Engineer: A strand tyrosine stands out at this site, near a leucine-bearing helix and several basic residues. The target is the B-block binding subunit of TFIIIC domain-containing protein, and the binder is a nanobody.

Target sequence: MVVFGVSKGCLKVLKVLSSSRANGTTQKEIIAATGLSVRSVKYALKTLVLRRLIWEIFLMDDLRCKMYLYGGKNGDK

Starting binder: QVQLVESGGGLVQAGASLRLSCAASGSISSDNIFEMGWYRQAPGKQRELVAAIISINGNTNYADSVKGRFTISRDRAKNMVYLQMNSLKPEDTAVYYCNFLYEGSGELVESWGQGTQVTVSS

Computed backbone of the complex, before any changes:
């Protein structure tokens, strides 16, 4: 059995994203929902993106406004 | 903890097909599984991803070397994952490992099967 080094943070973030909106969730929303520090959320997001479990997407009008989506786009299963 | 058991491996000729199965034993809800997949390791090589399926939407990811030949699928009710391997090549010879990523005891946990040998002779 293998356990990720940041498993509590990753799990909390995944749970927020898995109760998910099709449009994704911002980092600020994830921080608010999990109660984790900014640093913990950033680490968890990086880990989950590298694992290819979540996708980083941008809001149409602001390239600095990132959103995160578990499983990628819905509808193209 | 959750134990994974692979089956379906064997010795086959090039061009043949095999279907691998992986069953989870132990107490696990399908709602707690985030990803299921297959990895393989040939002697002297690093373990590499073959195929994975993401639980929430069923999206798949394949290694380039197996695209068009291998198909991952799942049975969500039974917590099973399958790998249909068609047009097998000697280069596919490896031990194939099942992998589940899930929530266990409030932690994100990754479990591996013991592996099943697939040998493809020319």
């Amino acid at each position: 059995m293998v356990v990720f080094g940041v498993s509590k943070g990753c799990l909390k973030v995944l749970k927020v994203l898995s109760s998910s909106r099709a449009n994704g969730t911002t980092q600020k929303e994830i921080i608010a929902a999990t109660g984790l520090s900014v640093r913990s959320v950033k680490y968890a997001l990086k880990t989950l993106v590298l694992r290819r479990l979540i996708w980083e997407i941008f809001l149409m009008d602001d390239l600095r406004c990132k959103m995160y989506l578990y499983g990628g786009k819905n509808g193209d299963k | 903890q959750v134990q994974l058991v692979e089956s379906g491996g064997g010795l086959v000729q090039a061009g043949a097909s095999l279907r691998l199965s992986c069953a989870a034993s132990g107490s696990i809800s399908s709602d707690n599984i985030f990803e299921m997949g297959w990895y393989r390791q040939a002697p002297g090589k690093q373990r590499e991803l073959v195929a994975a399926i993401i639980s929430i939407n069923g999206n798949t990811n394949y290694a380039d070397s197996v695209k068009g030949r291998f198909t991952i699928s799942r049975d969500r009710a039974k917590n099973m994952v399958y790998l249909q391997m068609n047009s097998l090549k000697p280069e596919d010879t490896a031990v194939y490992y099942c992998n589940f990523l899930y929530e266990g005891s409030g932690e994100l946990v990754e479990s591996w099967g013991q592996g099943t040998q697939v040998t493809v002779s020319s």

Analyst: That tyrosine is target Y70, with both chains numbered sequentially rather than by an antibody scheme. All structures and binding effects here are computed and would need confirming by experiment. Each design edits the parent sequence, meaning the best binder so far.

Engineer: Binder I54 and I56 in CDR2 rest on target Y70, with I54 also on G71. In CDR3, L108 meets target L11 and L14, while Y102 has no lasting contact. Do I54K, I56V, Y102N and L108I impair binding?

Analyst: Yes, predicted binding is greatly impaired. No reliable bound structure emerges. Burying a lysine may be costly, but any of the four edits could contribute.

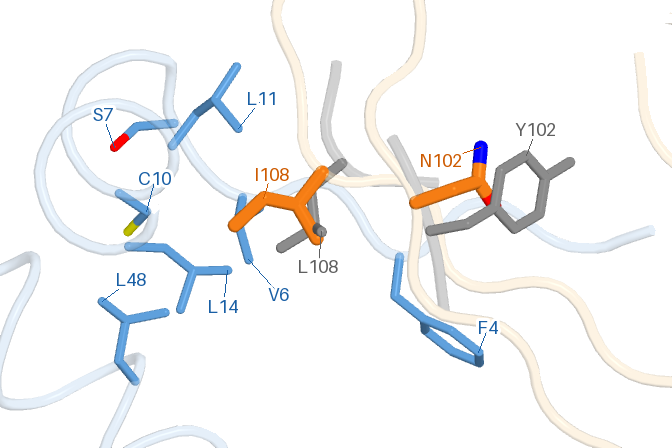
L108I and Y102N with target L11 and L14, showing old side chains in gray, new ones in orange and the target in blue. These views use one predicted model apiece and draw its polar contacts as dashes; a bond that most other predictions lack is treated as absent in the text.

Engineer: CDR1's F34 lies against target L11, L14 and Y70, and binder V109 has no steady partner. What happens with F34L and V109A, plus I54T and I56S beside target Y70?

Analyst: Binding is expected to deteriorate. The placement is uncertain, though smaller, more polar side chains might cover this nonpolar patch poorly.

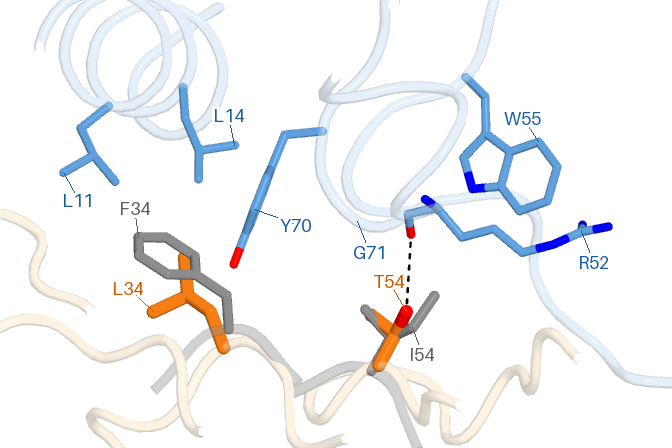
F34L and I54T with target L11, L14, Y70 and G71.

Engineer: CDR3's E110 touches target V2 and forms a salt bridge with R51. Does a design with E110M, plus F34I and I56N around target Y70, bind less well than the parent sequence?

Analyst: Yes, less well in the prediction. Its contacts are unclear, but methionine cannot keep a salt bridge, which may be part of the cost.

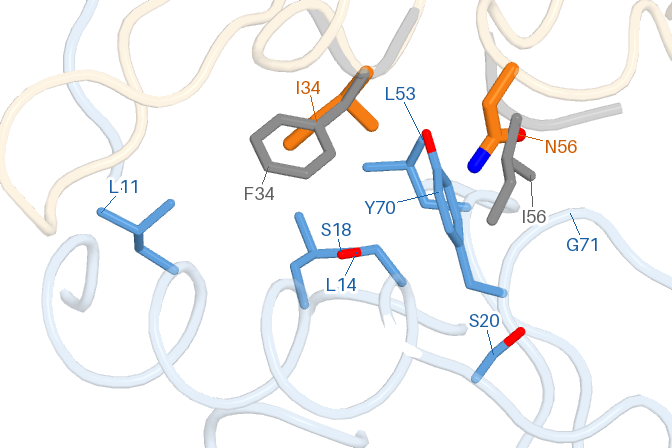
F34I and I56N overlaid on the parent pose, with target L11, L14 and Y70.

Engineer: CDR2's N57 hydrogen-bonds to the backbone of target G71, binder I56 rests on Y70, and CDR3's E107 grazes target L11. Should I expect I56T, N57W and E107L to boost binding?

Analyst: No, expect a decline. Tryptophan may be too bulky there, although there is no dependable geometry to confirm it.

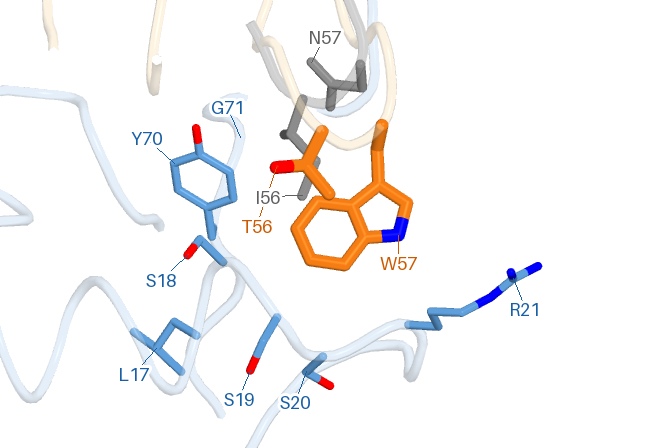
N57W and I56T with target S18, Y70 and G71.

Engineer: CDR1's I33 brushes target Y70, CDR3's E103 touches target L11 and pairs with K15, and binder S111 makes no stable contact. Choose one label for I33F, E103Q and S111V: beneficial, detrimental, or neutral.

Analyst: Detrimental, as modelled. The bound arrangement is unresolved, but removing the charge opposite target K15 plausibly contributes.

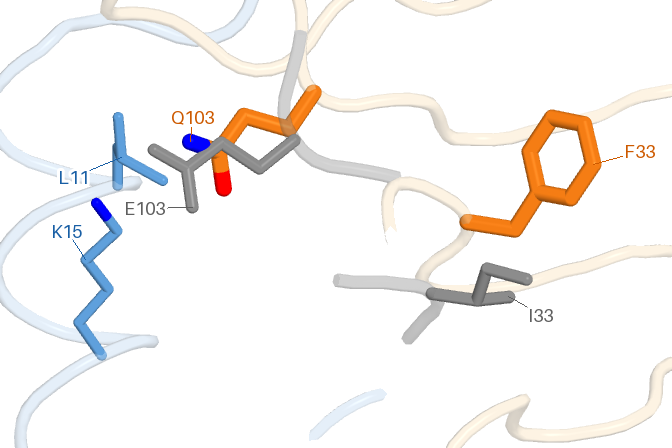
E103Q and I33F with target L11 and K15.

Engineer: Take I33Q, N57S, Y102F and E110Y, which involve the light touch on target Y70, the bond to G71 and the bridge to R51. Do they impair binding?

Analyst: Yes, computed binding is severely impaired, with no trustworthy complex. Losing the acid opposite target R51 is again a suspect, though it is not isolated.

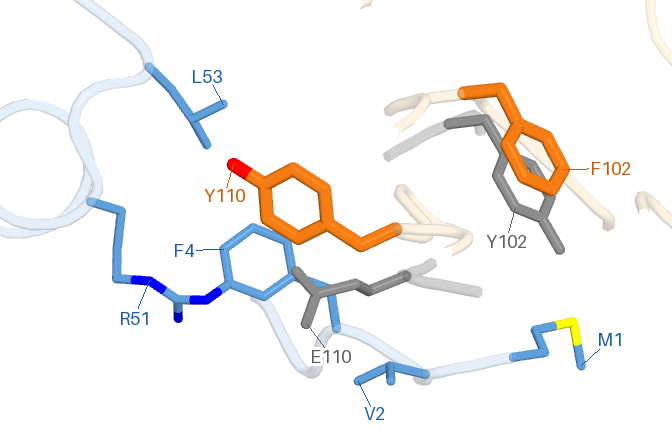
E110Y and Y102F with target V2, F4 and R51.

Engineer: What happens when the binder carries only F34L and I56L, both at positions touching target Y70?

Analyst: Predicted binding deteriorates, and the new contacts cannot be placed. Both edits stay hydrophobic, so shape or aromatic character may matter too.

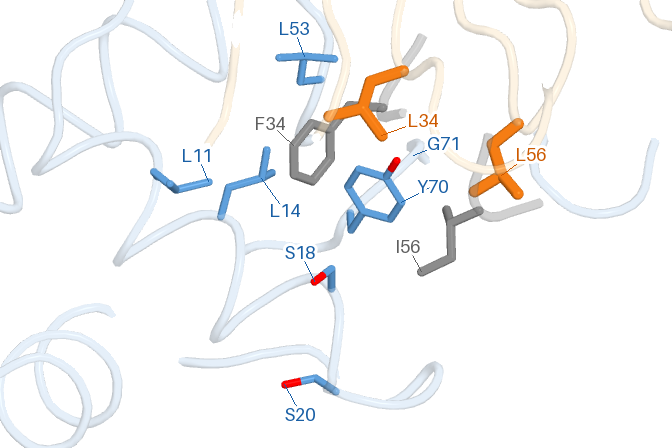
F34L and I56L with target L11, L14 and Y70.

Engineer: Binder F34 covers the target's helix leucines, and binder I54 covers target Y70 and G71. Does the F34N, I54E design bind less well than the parent sequence?

Analyst: Yes, far less well by prediction. No convincing pose appears, perhaps because an amide and an acid pay heavily for shedding water against nonpolar surface.

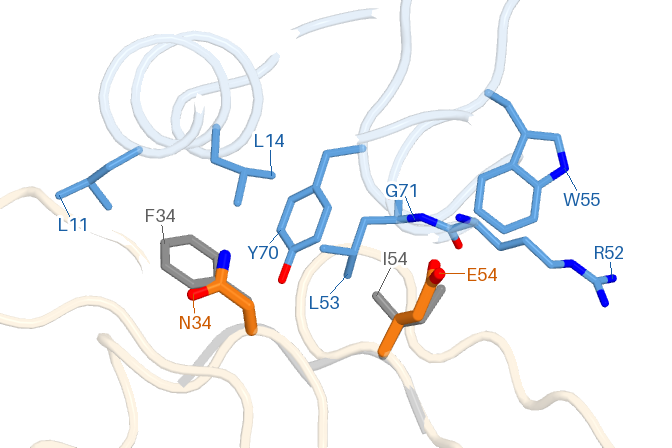
I54E and F34N overlaid on the parent pose, with target L14, R52 and Y70.

Engineer: Should I expect a boost from I54Y and I56L, where the isoleucines meet target Y70, together with E103D at the bridge to target K15?

Analyst: Yes, a boost is predicted, and this becomes the parent sequence. Binder Y54 keeps the contacts with target Y70 and G71, reaches R52 and G72, and hydrogen-bonds to the R52 backbone. Binder L56 adds a backbone hydrogen bond with target Y70, and D103 keeps the salt bridge while lying against target K15. Binder N57 trades target G71 for Y70. Tyrosine's broad ring and polar tip offer a plausible explanation, but the three edits share the credit.

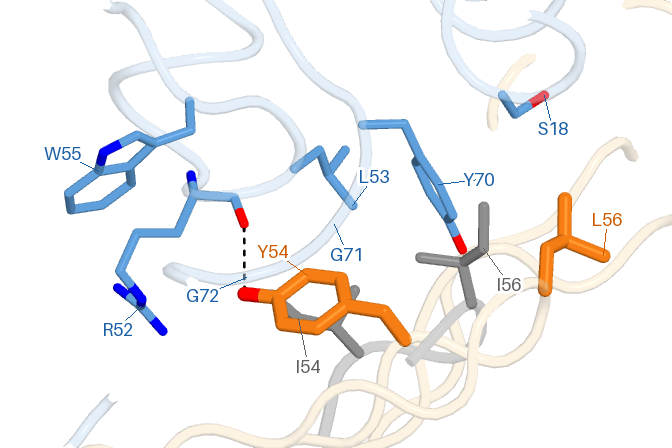
I54Y and I56L with target R52, Y70, G71 and G72.

Engineer: Binder F34 now also reaches target K15 and S18, Y54 bonds to target R52, E107 skims target K8 and L11, and E110 pairs with target R51. Are F34Q, Y54H, E107I and E110K together beneficial, detrimental, or neutral?

Analyst: Strongly detrimental in the prediction, with no settled binding mode. Lysine may repel target R51, while glutamine gives up a hydrophobic ring.

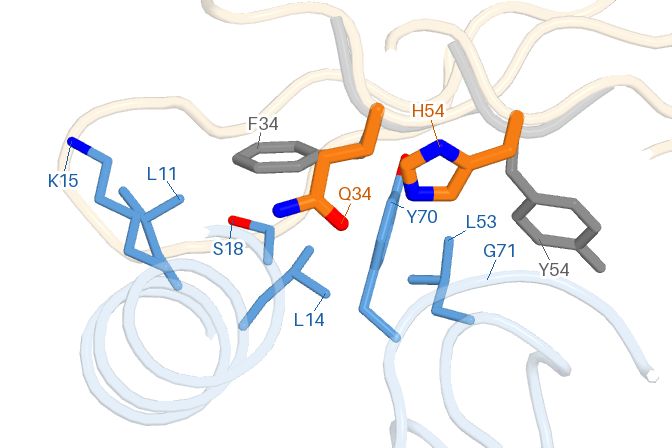
Y54H and F34Q overlaid on the parent pose, with target L11, K15 and Y70.

Engineer: In CDR2, N59 only brushes target G72, and T60 grazes target K73 and D76. Do N59T and T60S impair binding?

Analyst: No, they improve predicted binding, and both carry forward. Binder T59 sits against target G72 and hydrogen-bonds to its backbone, while S60 pairs backbone to backbone with target K73 and N74. Binder N61 and L108 gain bonds to the backbones of target K73 and V3, respectively, although binder E35 loses its bridge to R51. Closer pairing with the target loop probably helps.

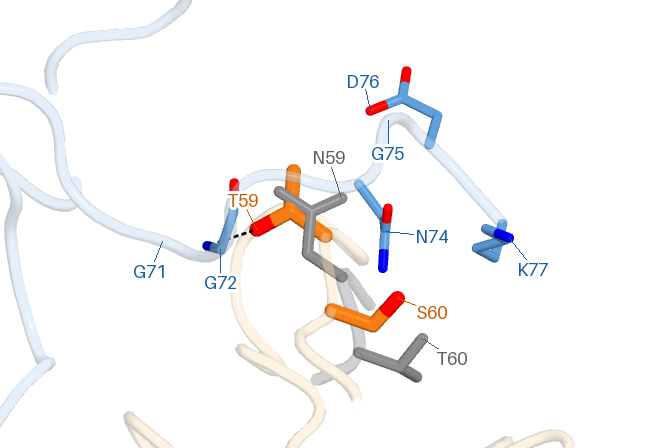
N59T and T60S with target G72, N74 and D76.

Engineer: Binder F34 lies on the target helix. In CDR3, L101 contacts target L53, and G106 hardly reaches target K8 and L11. What happens with F34W, L101F and G106L?

Analyst: Binding is expected to deteriorate sharply. W34 keeps the helix contacts, F101 adds target R51, and L106 meets target K8, but binder S60 loses its hydrogen bonds to the target loop. The extra bulk may shift the binder enough to break that pairing.

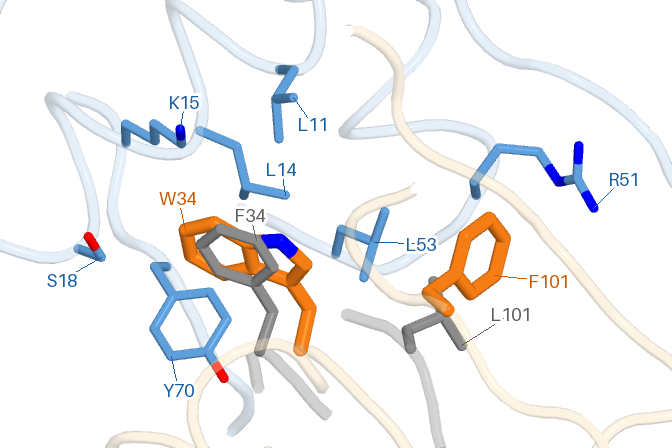
F34W and L101F with target L11, L14, R51 and L53.

Engineer: Binder S60 bonds with target K73 and N74, and E107 now rests on target V2. Does the S60T, E107L design bind less well than the parent sequence?

Analyst: No, about as well in the prediction, so the parent sequence stays. T60 keeps backbone pairing with target N74 alone, L107 meets target V6, and binder L108 loses its bond with target V3. Gains and losses may cancel.

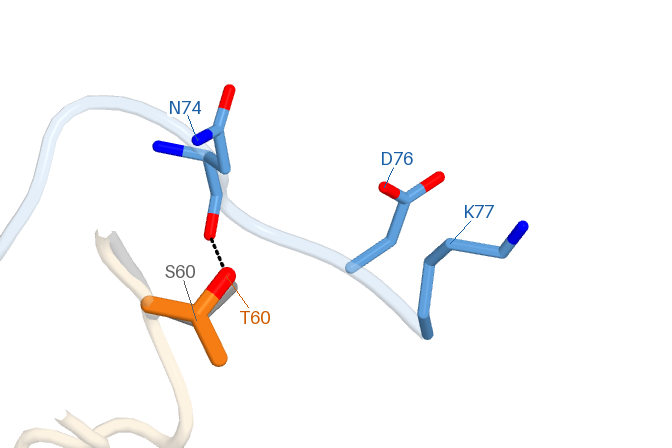
S60T with target N74, D76 and K77.

Engineer: CDR2's S55 has a backbone hydrogen bond with target Y70, and binder L101 touches target L53. Should I expect a boost from S55H and L101A combined with S60T and E107L?

Analyst: Yes, a boost is expected, and all four enter the parent sequence. H55 keeps its bond, T60 pairs with target N74, L107 makes only glancing contacts, and A101 meets target F4. Binder E35 and N99 regain their hold on target R51, and binder L108 pairs with the backbone of target F4 instead of V3. Since S60T with E107L is neutral, S55H or L101A probably matters. Alanine may leave room for the target's N-terminal strand.

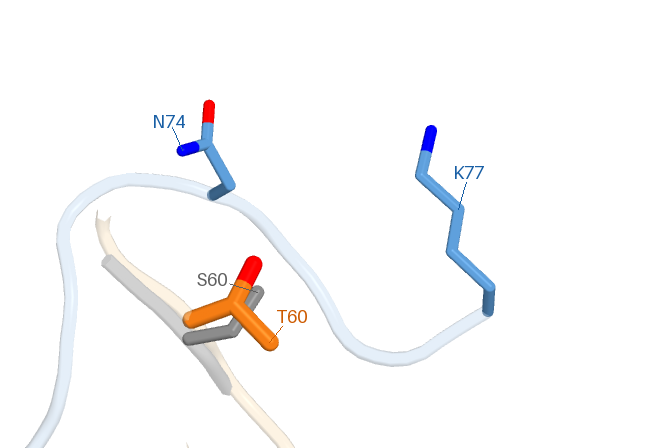
S60T with target N74 and K77.

Engineer: Binder Y54 spans target R52, L53 and Y70 through G72, T60 pairs with target N74, and D103 bridges to target K15. Which label fits Y54N, T60I and D103E: beneficial, detrimental, or neutral?

Analyst: Detrimental, by a large computed margin. N54 retains only target Y70 and G71, and I60 loses the backbone pairing. E103 keeps the same partners, so the CDR2 edits are the likelier cause.

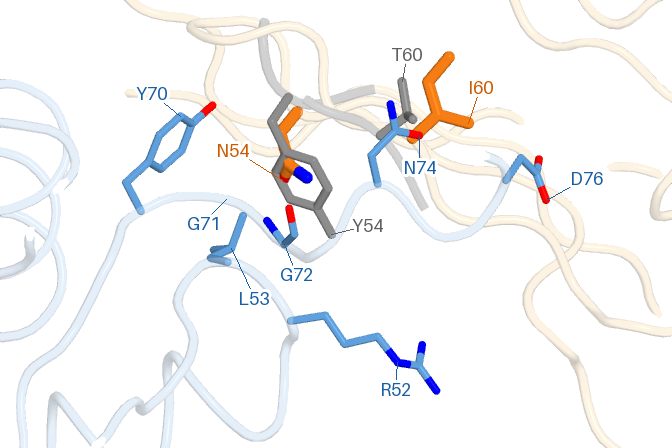
Y54N and T60I with target R52, Y70, G72 and N74.

Engineer: Binder Y54 bonds to the backbone of target R52, and CDR3's N99 hydrogen-bonds to target R51. Do Y54L and N99D impair binding?

Analyst: Yes, modelled binding is badly impaired. L54 still touches target L53, Y70 and G71 but loses R52 and G72, and binder T59 lets go of the loop. D99 holds no steady contact, so an acid near an arginine does not guarantee a salt bridge. Either edit could be responsible.

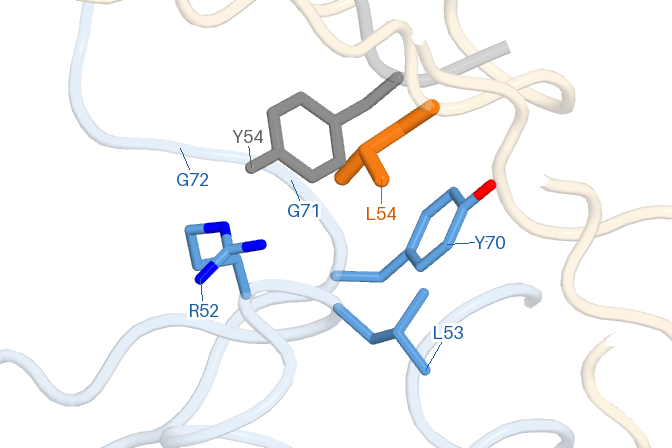
Y54L with target R52, L53, Y70 and G72.

Engineer: Binder V109 rests on target M1 and V3, L107 skims target V6 and its neighbors, and Y54 links target R52 with the loop. What happens with Y54I, L107E and V109G?

Analyst: Predicted binding deteriorates steeply, leaving no credible pose. Isoleucine lacks tyrosine's reach and hydroxyl, and glycine may loosen CDR3 along the target strand.

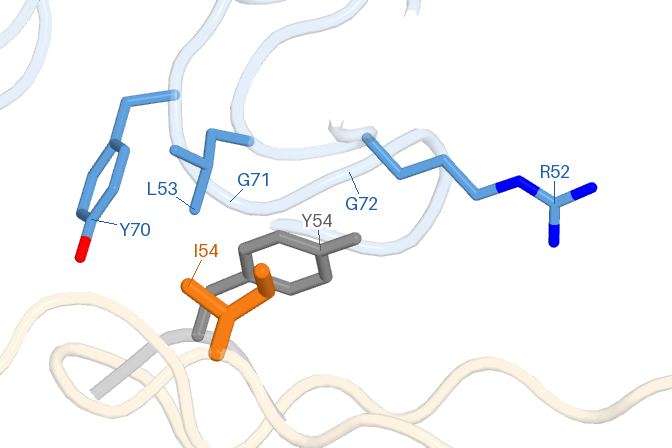
Y54I with target R52, L53, Y70 and G72.

Engineer: Which design comes out best overall?

Analyst: The one carrying I54Y, S55H, I56L, N59T, L101A, D at 103 through E103D, and E107L, with position 60 back to threonine. It is predicted to bind far better than the start, and its interface is modelled with confidence.

Final binder: QVQLVESGGGLVQAGASLRLSCAASGSISSDNIFEMGWYRQAPGKQRELVAAIYHLNGTTNYADSVKGRFTISRDRAKNMVYLQMNSLKPEDTAVYYCNFAYDGSGLLVESWGQGTQVTVSS

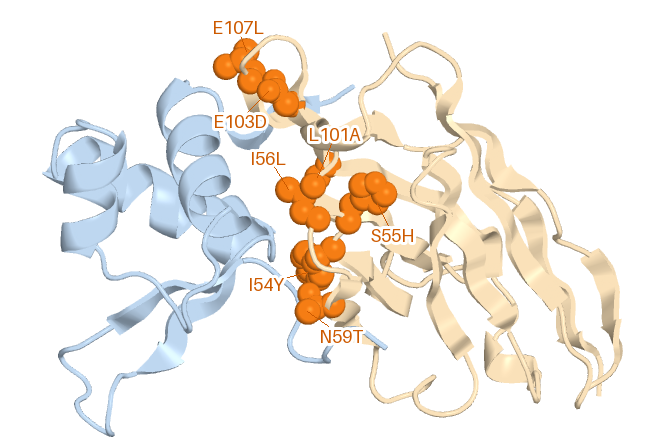
The whole final complex, with the target pale blue, the binder pale orange and side chains that differ from the start as orange spheres.

Engineer: What does this target want from a binder?

Analyst: The predictions favor phenylalanine at binder 34 against target L11, L14 and Y70, tyrosine at 54 reaching the target R52 backbone, and a hydrophobic residue such as leucine at 56. They favor acids at binder 35 and 110 and a neutral amide at 99 around target R51, plus an acid at 103 for target K15.

Backbone pairing also appears to carry the interface. Small polar residues at binder 59 and 60 suit the target loop, while binder 108 to 110 follows the N-terminal strand, with hydrophobic side chains at 108 and 109 and a small one nearby at 101.

Because the edits come in groups, these preferences are inferences. The predictions argue against replacing binder F34 or Y54, removing the charge at 103 or 110, or adding bulk at 34, 101 and 106 together.